# Fitting a nanobody to a tail terminator protein

How do you grip a surface that is part grease and part acid? At this site on the target, a tail terminator protein, helices and a loop place leucine, proline and tyrosine side chains among aspartates and glutamates. Covering nonpolar surface generally pays, but stripping water from a carboxylate is costly, and a binder has to balance the two.

The target's sequence: MFRDYLADQMPGVRVSGDVPAAVPAQLVTIRQVPAGSTDKPRHFGWRRLILRCRHRDGEIAAGGLAETVRDLMVESKYAGLGVRDIDVIGEPGRFDDPDDSTPWFQLTVDALFKSKHTTTTE

The starting binder, a 123-residue nanobody: EVQLVESGGRLVRTGGSLRLSCAASGFTSIPLWMGWFRQAPGKEREVVAAIMPRTGYTWHADFVKGRFTISRDNAKNTVYLQMNSLKPEDTAVYYCAAKPGVNRGGWDYYDYWGQGTQVTVSS

Here is the predicted structure of the unmutated complex.
Amino acid sequence: MFRDYLADQMPGVRVSGDVPAAVPAQLVTIRQVPAGSTDKPRHFGWRRLILRCRHRDGEIAAGGLAETVRDLMVESKYAGLGVRDIDVIGEPGRFDDPDDSTPWFQLTVDALFKSKHTTTTE
Amino acid sequence: EVQLVESGGRLVRTGGSLRLSCAASGFTSIPLWMGWFRQAPGKEREVVAAIMPRTGYTWHADFVKGRFTISRDNAKNTVYLQMNSLKPEDTAVYYCAAKPGVNRGGWDYYDYWGQGTQVTVSS
Repeated sequence: MFRDYLADQMPGVRVSGDVPAAVPAQLVTIRQVPAGSTDKPRHFGWRRLILRCRHRDGEIAAGGLAETVRDLMVESKYAGLGVRDIDVIGEPGRFDDPDDSTPWFQLTVDALFKSKHTTTTE
Repeated sequence: EVQLVESGGRLVRTGGSLRLSCAASGFTSIPLWMGWFRQAPGKEREVVAAIMPRTGYTWHADFVKGRFTISRDNAKNTVYLQMNSLKPEDTAVYYCAAKPGVNRGGWDYYDYWGQGTQVTVSS
């Protein structure tokens, strides 16, 4: 759902659940944390997503990618995806992996889905 | 009410440079995407470059990479296309387009279009 949405809105950006073996020039990864990790009262409807952005050209480019992803996640409630609301709980910020010299930026969002029994996280 | 007005198209020699401008008016908020398209006679319209004005995120088609640069000036509600190293095959009508939001199509679907400006590149 969000993988395809972000890919359709960002030409030239690879969007995936995991980091590919051959790391693309522009990469966004999306992971859902378990539903019980949120403190929101409506945890059955809310899903927490961690988005990480990496760009071959370095920190400024990765930060710009993360700001673009933030805007697109907020706009997703207008995209016909079954998303009722988006709450950005972690604004884009530098995320340093001790084993990767290329800067990453991370943001965290809570997404409220409309009445569904199952949710696809990819 | 919503208007996109292109300017700057003219005749230039091969190897020359040209800057196109697109003034936007009548939008209630900054569009999600703005872009430049071109269409030569008998050919399909094609996307040249696009920008998300709010964040400055840009995309350029491979056939113009390194030669054309899209940019914006949000204070003037204007996007630009700087065209360098022009070739005869760049001859086309260039159109400005805007996508206000995500509710229709992907990044390459645009709701609003300008009238176009002719670019002619001679040998």

All the structures and binding changes here are computational predictions, not experimental observations. Numbering is sequential along each chain and follows no antibody scheme.

At the start, the binder's CDR1 and CDR2 loops meet the target helix carrying Thr68, Asp71 and Leu72, along with the loop around Pro11. CDR3 reaches across the target's Asp8, Gln9, Pro11 and Tyr78. Each mutant changes one binder residue in the running best, the best design so far, and is compared with it. Only improvements are carried forward.

## 1. Arg54Lys

Introduced into the running best, Arg54Lys produces a predicted loss in binding. This CDR2 arginine forms a salt bridge with the target's Asp71, and the lysine mutant cannot be placed reliably. Since lysine keeps the positive charge, the reach and hydrogen-bonding geometry of arginine's flat guanidinium group probably matter too.

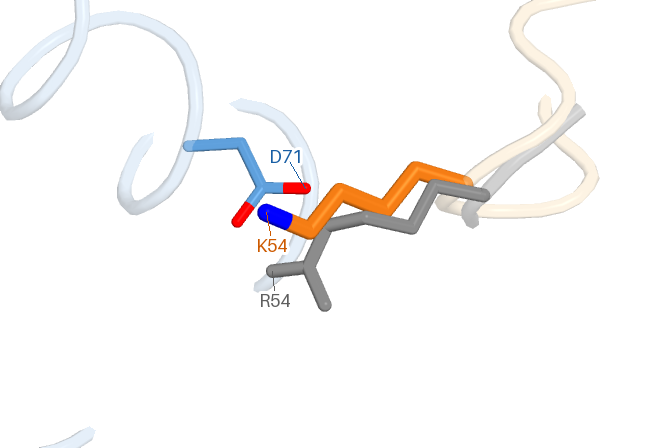
Arg54Lys overlaid on the earlier pose beside target Asp71, with the old side chain gray, the new one orange and the target's residues blue. Throughout, dashed lines are the polar contacts of just the one model drawn; the text goes by what most predictions agree on, which may be fewer bonds.

## 2. Asn103Met

The computed effect of Asn103Met is roughly neutral for binding. This CDR3 position only grazes the target's Tyr78, before and after the mutation. The more hydrophobic side chain apparently finds little to bury itself against, and asparagine stays.

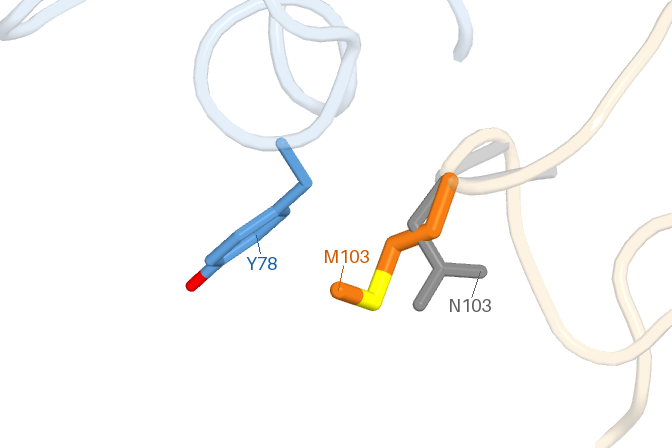
Asn103Met beside target Tyr78.

## 3. Arg54Pro

The predicted affinity of the Arg54Pro mutant comes out far behind the running best. Proline cannot form the salt bridge to the target's Asp71, and no dependable bound arrangement emerges. Its ring also restricts the backbone, which may add to the cost.

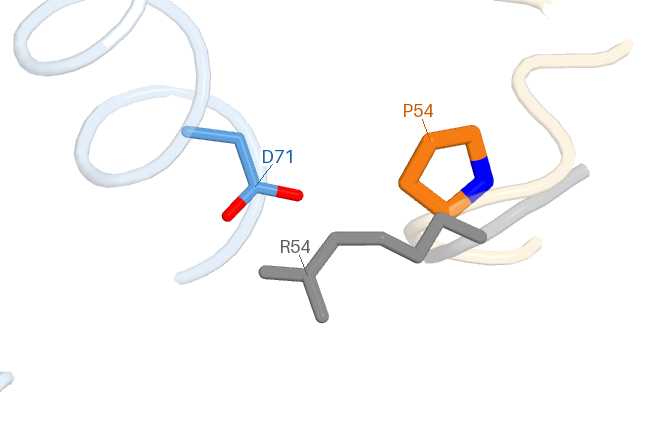
Arg54Pro overlaid on the earlier pose, with target Asp71.

## 4. Gly106Lys

With Gly106Lys present, the binder's hold is expected to tighten. The CDR3 glycine only skims the target's Asp8 and Gln9, whereas lysine lies against Asp8 and forms a salt bridge with it. Added contact and complementary charge plausibly explain the gain. This mutant becomes the running best.

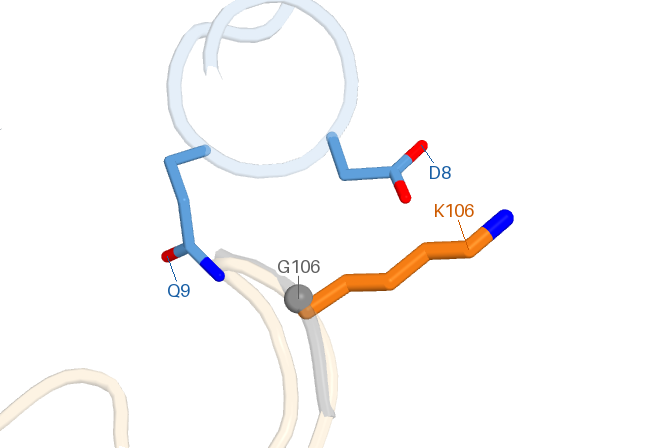
Gly106Lys with target Asp8 and Gln9.

## 5. Trp59Asp

As for Trp59Asp, the binder is predicted to hold the target far more loosely. The CDR2 tryptophan rests against the target's Pro11, and aromatic faces are good partners for proline rings. A small, charged aspartate offers no such surface, which may be why this mutant has no trustworthy placement.

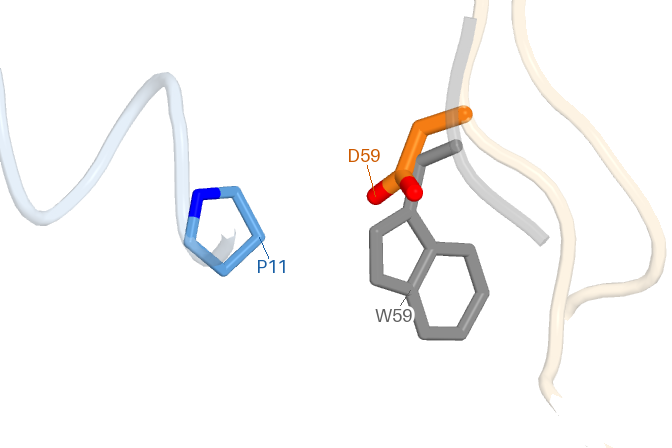
Trp59Asp with target Pro11.

## 6. Trp107Phe

Putting Trp107Phe into the running best produces a modelled loss in binding. This CDR3 tryptophan lies against the target's Gln9 and Pro11 while its backbone hydrogen-bonds to that of Asp8. Phenylalanine keeps only the Pro11 contact.

Elsewhere, binder Trp33 loses target Pro11, and binder Val102 and Gly105 lose target Gln9. New contacts from binder Arg54 to target Glu67 and binder Tyr57 to target Leu65 do not compensate. The larger ring seems to help seat its neighbours.

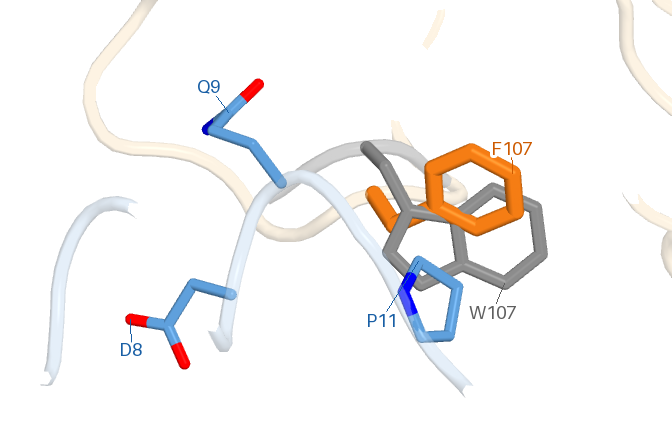
Trp107Phe with target Asp8, Gln9 and Pro11.

## 7. Thr55Ser

For Thr55Ser, the predicted effect on binding is unfavorable. Either residue at this CDR2 position touches and hydrogen-bonds to the target's Thr68, so the contacts do not explain the loss. Threonine's extra methyl group might help orient the hydroxyl.

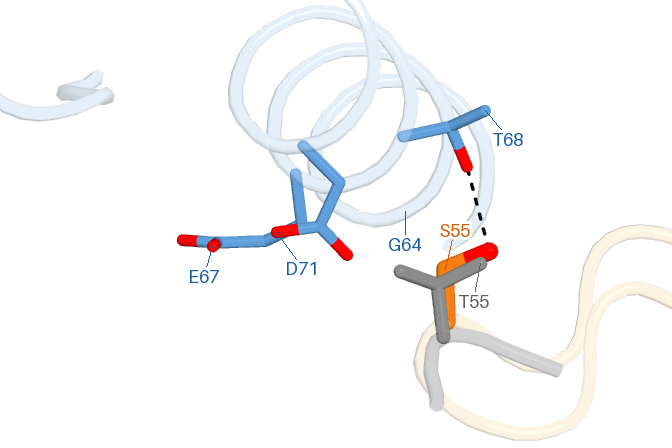
Thr55Ser with target Gly64, Glu67, Thr68 and Asp71.

## 8. Arg54Gln

Set against the running best, Arg54Gln falls far behind in computed affinity. The salt bridge with the target's Asp71 gives way to a glancing contact. Glutamine can donate hydrogen bonds, but it is shorter and uncharged, suggesting that polarity alone is insufficient here.

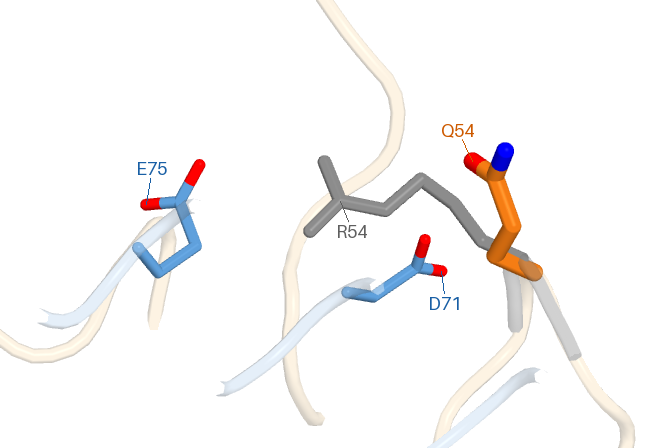
Arg54Gln with target Asp71 and Glu75.

## 9. Trp107Asn

Once Trp107Asn is in place, the modelled grip loosens sharply. Tryptophan's contacts span the target's Asp8, Gln9 and Pro11, while the mutant's position is too uncertain to describe. The loss exceeds that with phenylalanine, consistent with a need for a broad ring surface.

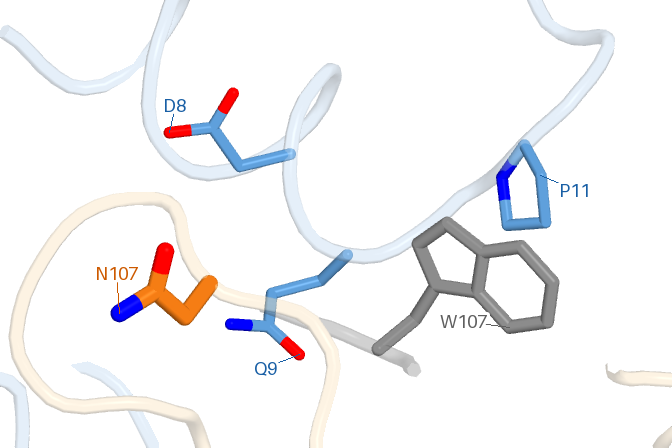
Trp107Asn overlaid on the earlier pose, with target Asp8, Gln9 and Pro11.

## 10. Gly105Ser

On this binder, Gly105Ser means far looser predicted binding. The hydrogen bond from this CDR3 residue's backbone to the target's Gln9 survives, leaving no explanation in the contacts. Perhaps the loop needs a conformation that favors glycine, or has little room for a side chain.

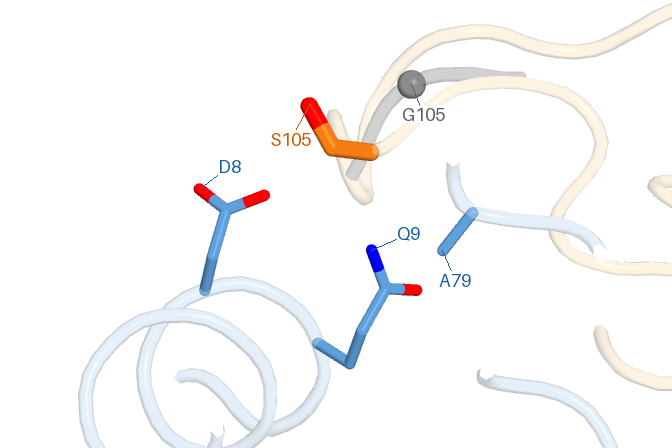
Gly105Ser with target Asp8, Gln9 and Ala79, the old binder overlaid on the new pose.

## 11. Arg54Met

Introduced into the running best, Arg54Met produces a large computed loss in binding. Methionine is long and flexible but has no charge to pair with the target's Asp71, and the mutant's binding arrangement is unresolved. Every uncharged replacement tried here costs more than lysine, pointing to a role for charge as well as shape.

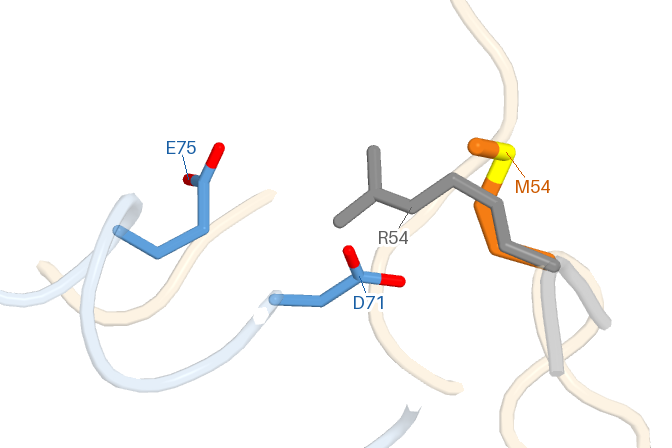
Arg54Met with target Asp71 and Glu75.

## 12. Trp59Gln

The modelled effect of Trp59Gln is strongly unfavorable for binding. Glutamine still touches the target's Pro11 and even hydrogen-bonds to its backbone. Binder Arg54 and Tyr57 gain contacts with target Glu67 and Met10, respectively, while binder Trp33 loses target Pro11 and binder Val102 loses target Gln9. As with aspartate, a polar side chain seems a poor substitute for the aromatic face.

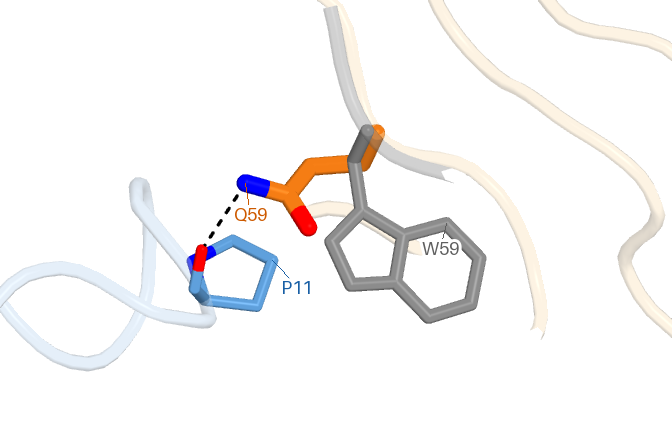
Trp59Gln with target Pro11.

## 13. Asn103Asp

The predicted affinity of the Asn103Asp mutant comes out ahead of the running best. Aspartate, like asparagine, merely brushes the target's Tyr78, so direct contacts do not account for the gain. The two have similar shapes, which suggests an effect of charge or loop conformation. Asp103 joins Lys106 in the running best.

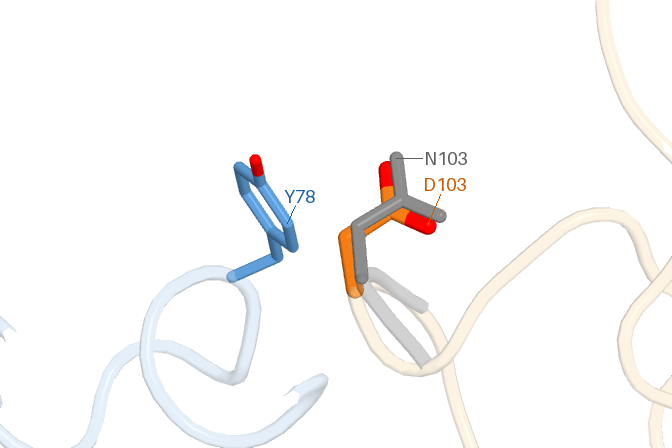
Asn103Asp beside target Tyr78.

## 14. Pro53Val

With Pro53Val present, the binder's hold is expected to stay about the same. Neither residue at this CDR2 position makes lasting contact with the target. Nearby, binder Met52 gains target Asp71, and binder Tyr57 trades its hydrogen bond to the target's Pro11 backbone for one to Gln26, also touching Leu65. These shifts appear to balance, and proline stays.

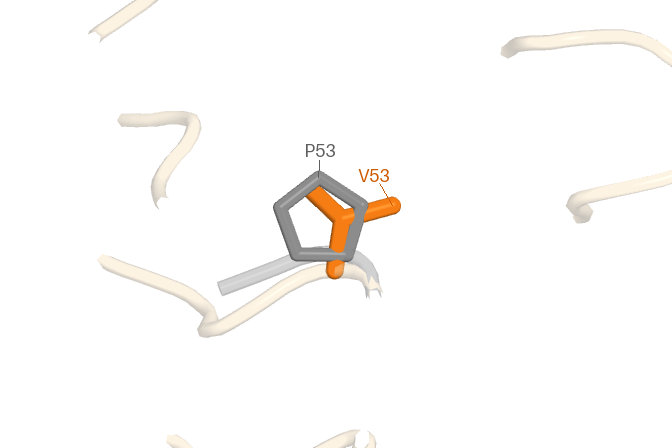
Pro53Val, with no target residue close enough to draw.

## 15. Asp103Gly

As for Asp103Gly, the prediction is looser binding. Glycine makes only faint contact with the target's Tyr78 and Ala79. Elsewhere, binder Arg54 loses a salt bridge that the running best makes to target Glu75, and binder Thr55 and Val102 lose their packing against target Thr68 and Gln9, respectively. A more flexible CDR3 may unsettle the wider interface.

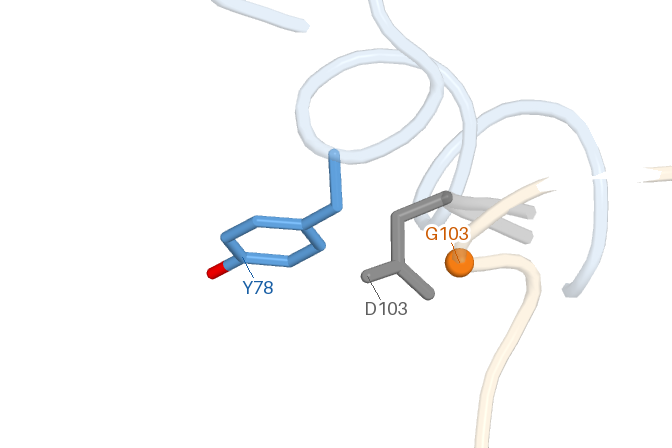
Asp103Gly beside target Tyr78.

## 16. Asp103Tyr

Bringing Asp103Tyr into the running best produces a predicted loss in binding. Despite its size, tyrosine has the same marginal contact with the target's Tyr78 as aspartate. The contacts again give no clear reason, though losing the negative charge could matter.

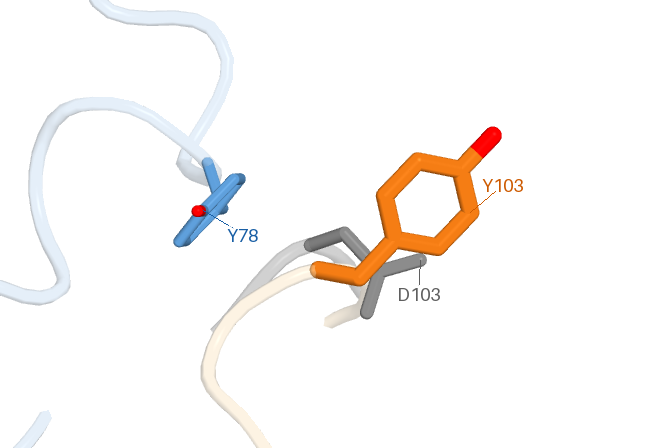
Asp103Tyr beside target Tyr78.

## 17. Lys106Asn

For Lys106Asn, the computed effect on binding is unfavorable. Both side chains lie against the target's Asp8, and the mutant adds a hydrogen bond from binder Tyr57 to target Gln26. Lysine's earlier salt bridge is absent from the current running best's model, so its advantage may come from more general attraction to this acidic patch.

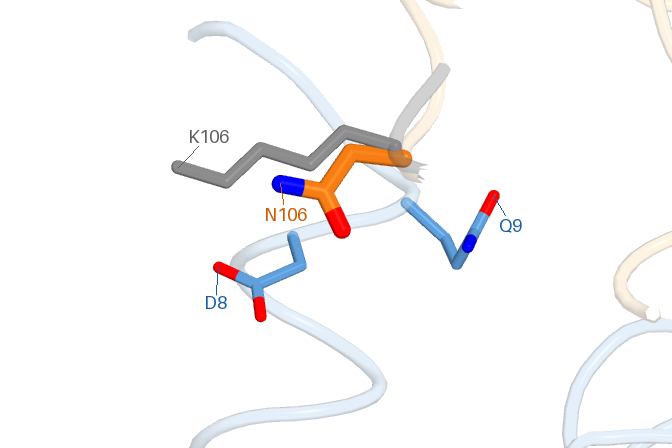
Lys106Asn with target Asp8 and Gln9.

## 18. Met52Tyr

Set against the running best, Met52Tyr comes out ahead in predicted affinity. Tyrosine preserves this CDR2 position's packing against the target's Thr68 and Leu72, and also touches and hydrogen-bonds to Asp71. A nonpolar ring with a polar tip seems well suited to this mixed stretch of helix.

Other shifts may contribute. Binder Trp33 gains target Met10, and binder Tyr57 exchanges its hydrogen bond to the target's Pro11 backbone for bonds to Gln26 and His55. The mutation is kept.

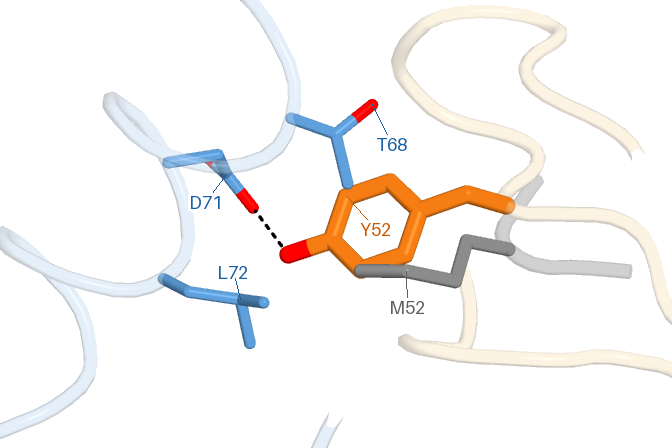
Met52Tyr with target Thr68, Asp71 and Leu72.

## The resulting design

The overall best combines Met52Tyr, Asn103Asp and Gly106Lys. It is predicted to bind far better than the starting nanobody, with a confidently modelled interface.

Its sequence: EVQLVESGGRLVRTGGSLRLSCAASGFTSIPLWMGWFRQAPGKEREVVAAIYPRTGYTWHADFVKGRFTISRDNAKNTVYLQMNSLKPEDTAVYYCAAKPGVDRGKWDYYDYWGQGTQVTVSS

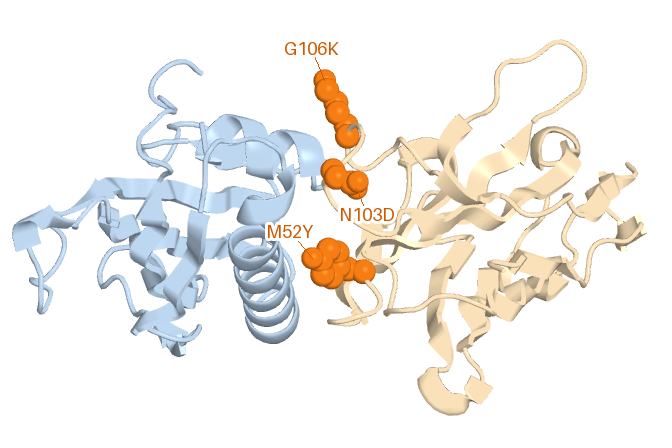
The final complex, with the target pale blue, the binder pale orange and the side chains that differ from the start as orange spheres.

## What this target wants

Along the target helix bearing Asp71, the predictions favor side chains that combine packing with specific polar pairing. Binder Arg54 bridges to target Asp71 and Glu75, binder Tyr52 covers target Thr68 and Leu72 while hydrogen-bonding to Asp71, and binder Thr55 hydrogen-bonds to target Thr68.

Around the target's Pro11, they favor broad aromatic surfaces, with tryptophan at binder positions 59 and 107. In CDR3 they also prefer glycine at 105, lysine at 106 beside the target's Asp8 and, for less clear reasons, aspartate at 103. Binder Leu32, Trp33, Tyr57 and Val102 complete the interface, but alternatives there are untested.

The predictions argue most strongly against removing the binder's charge at 54, replacing Trp59 or Trp107 with a smaller polar residue, or giving position 105 even serine's small side chain. Conservative swaps deserve caution too: Arg54Lys, Thr55Ser and Trp107Phe each keep the general chemistry, yet each weakens predicted binding.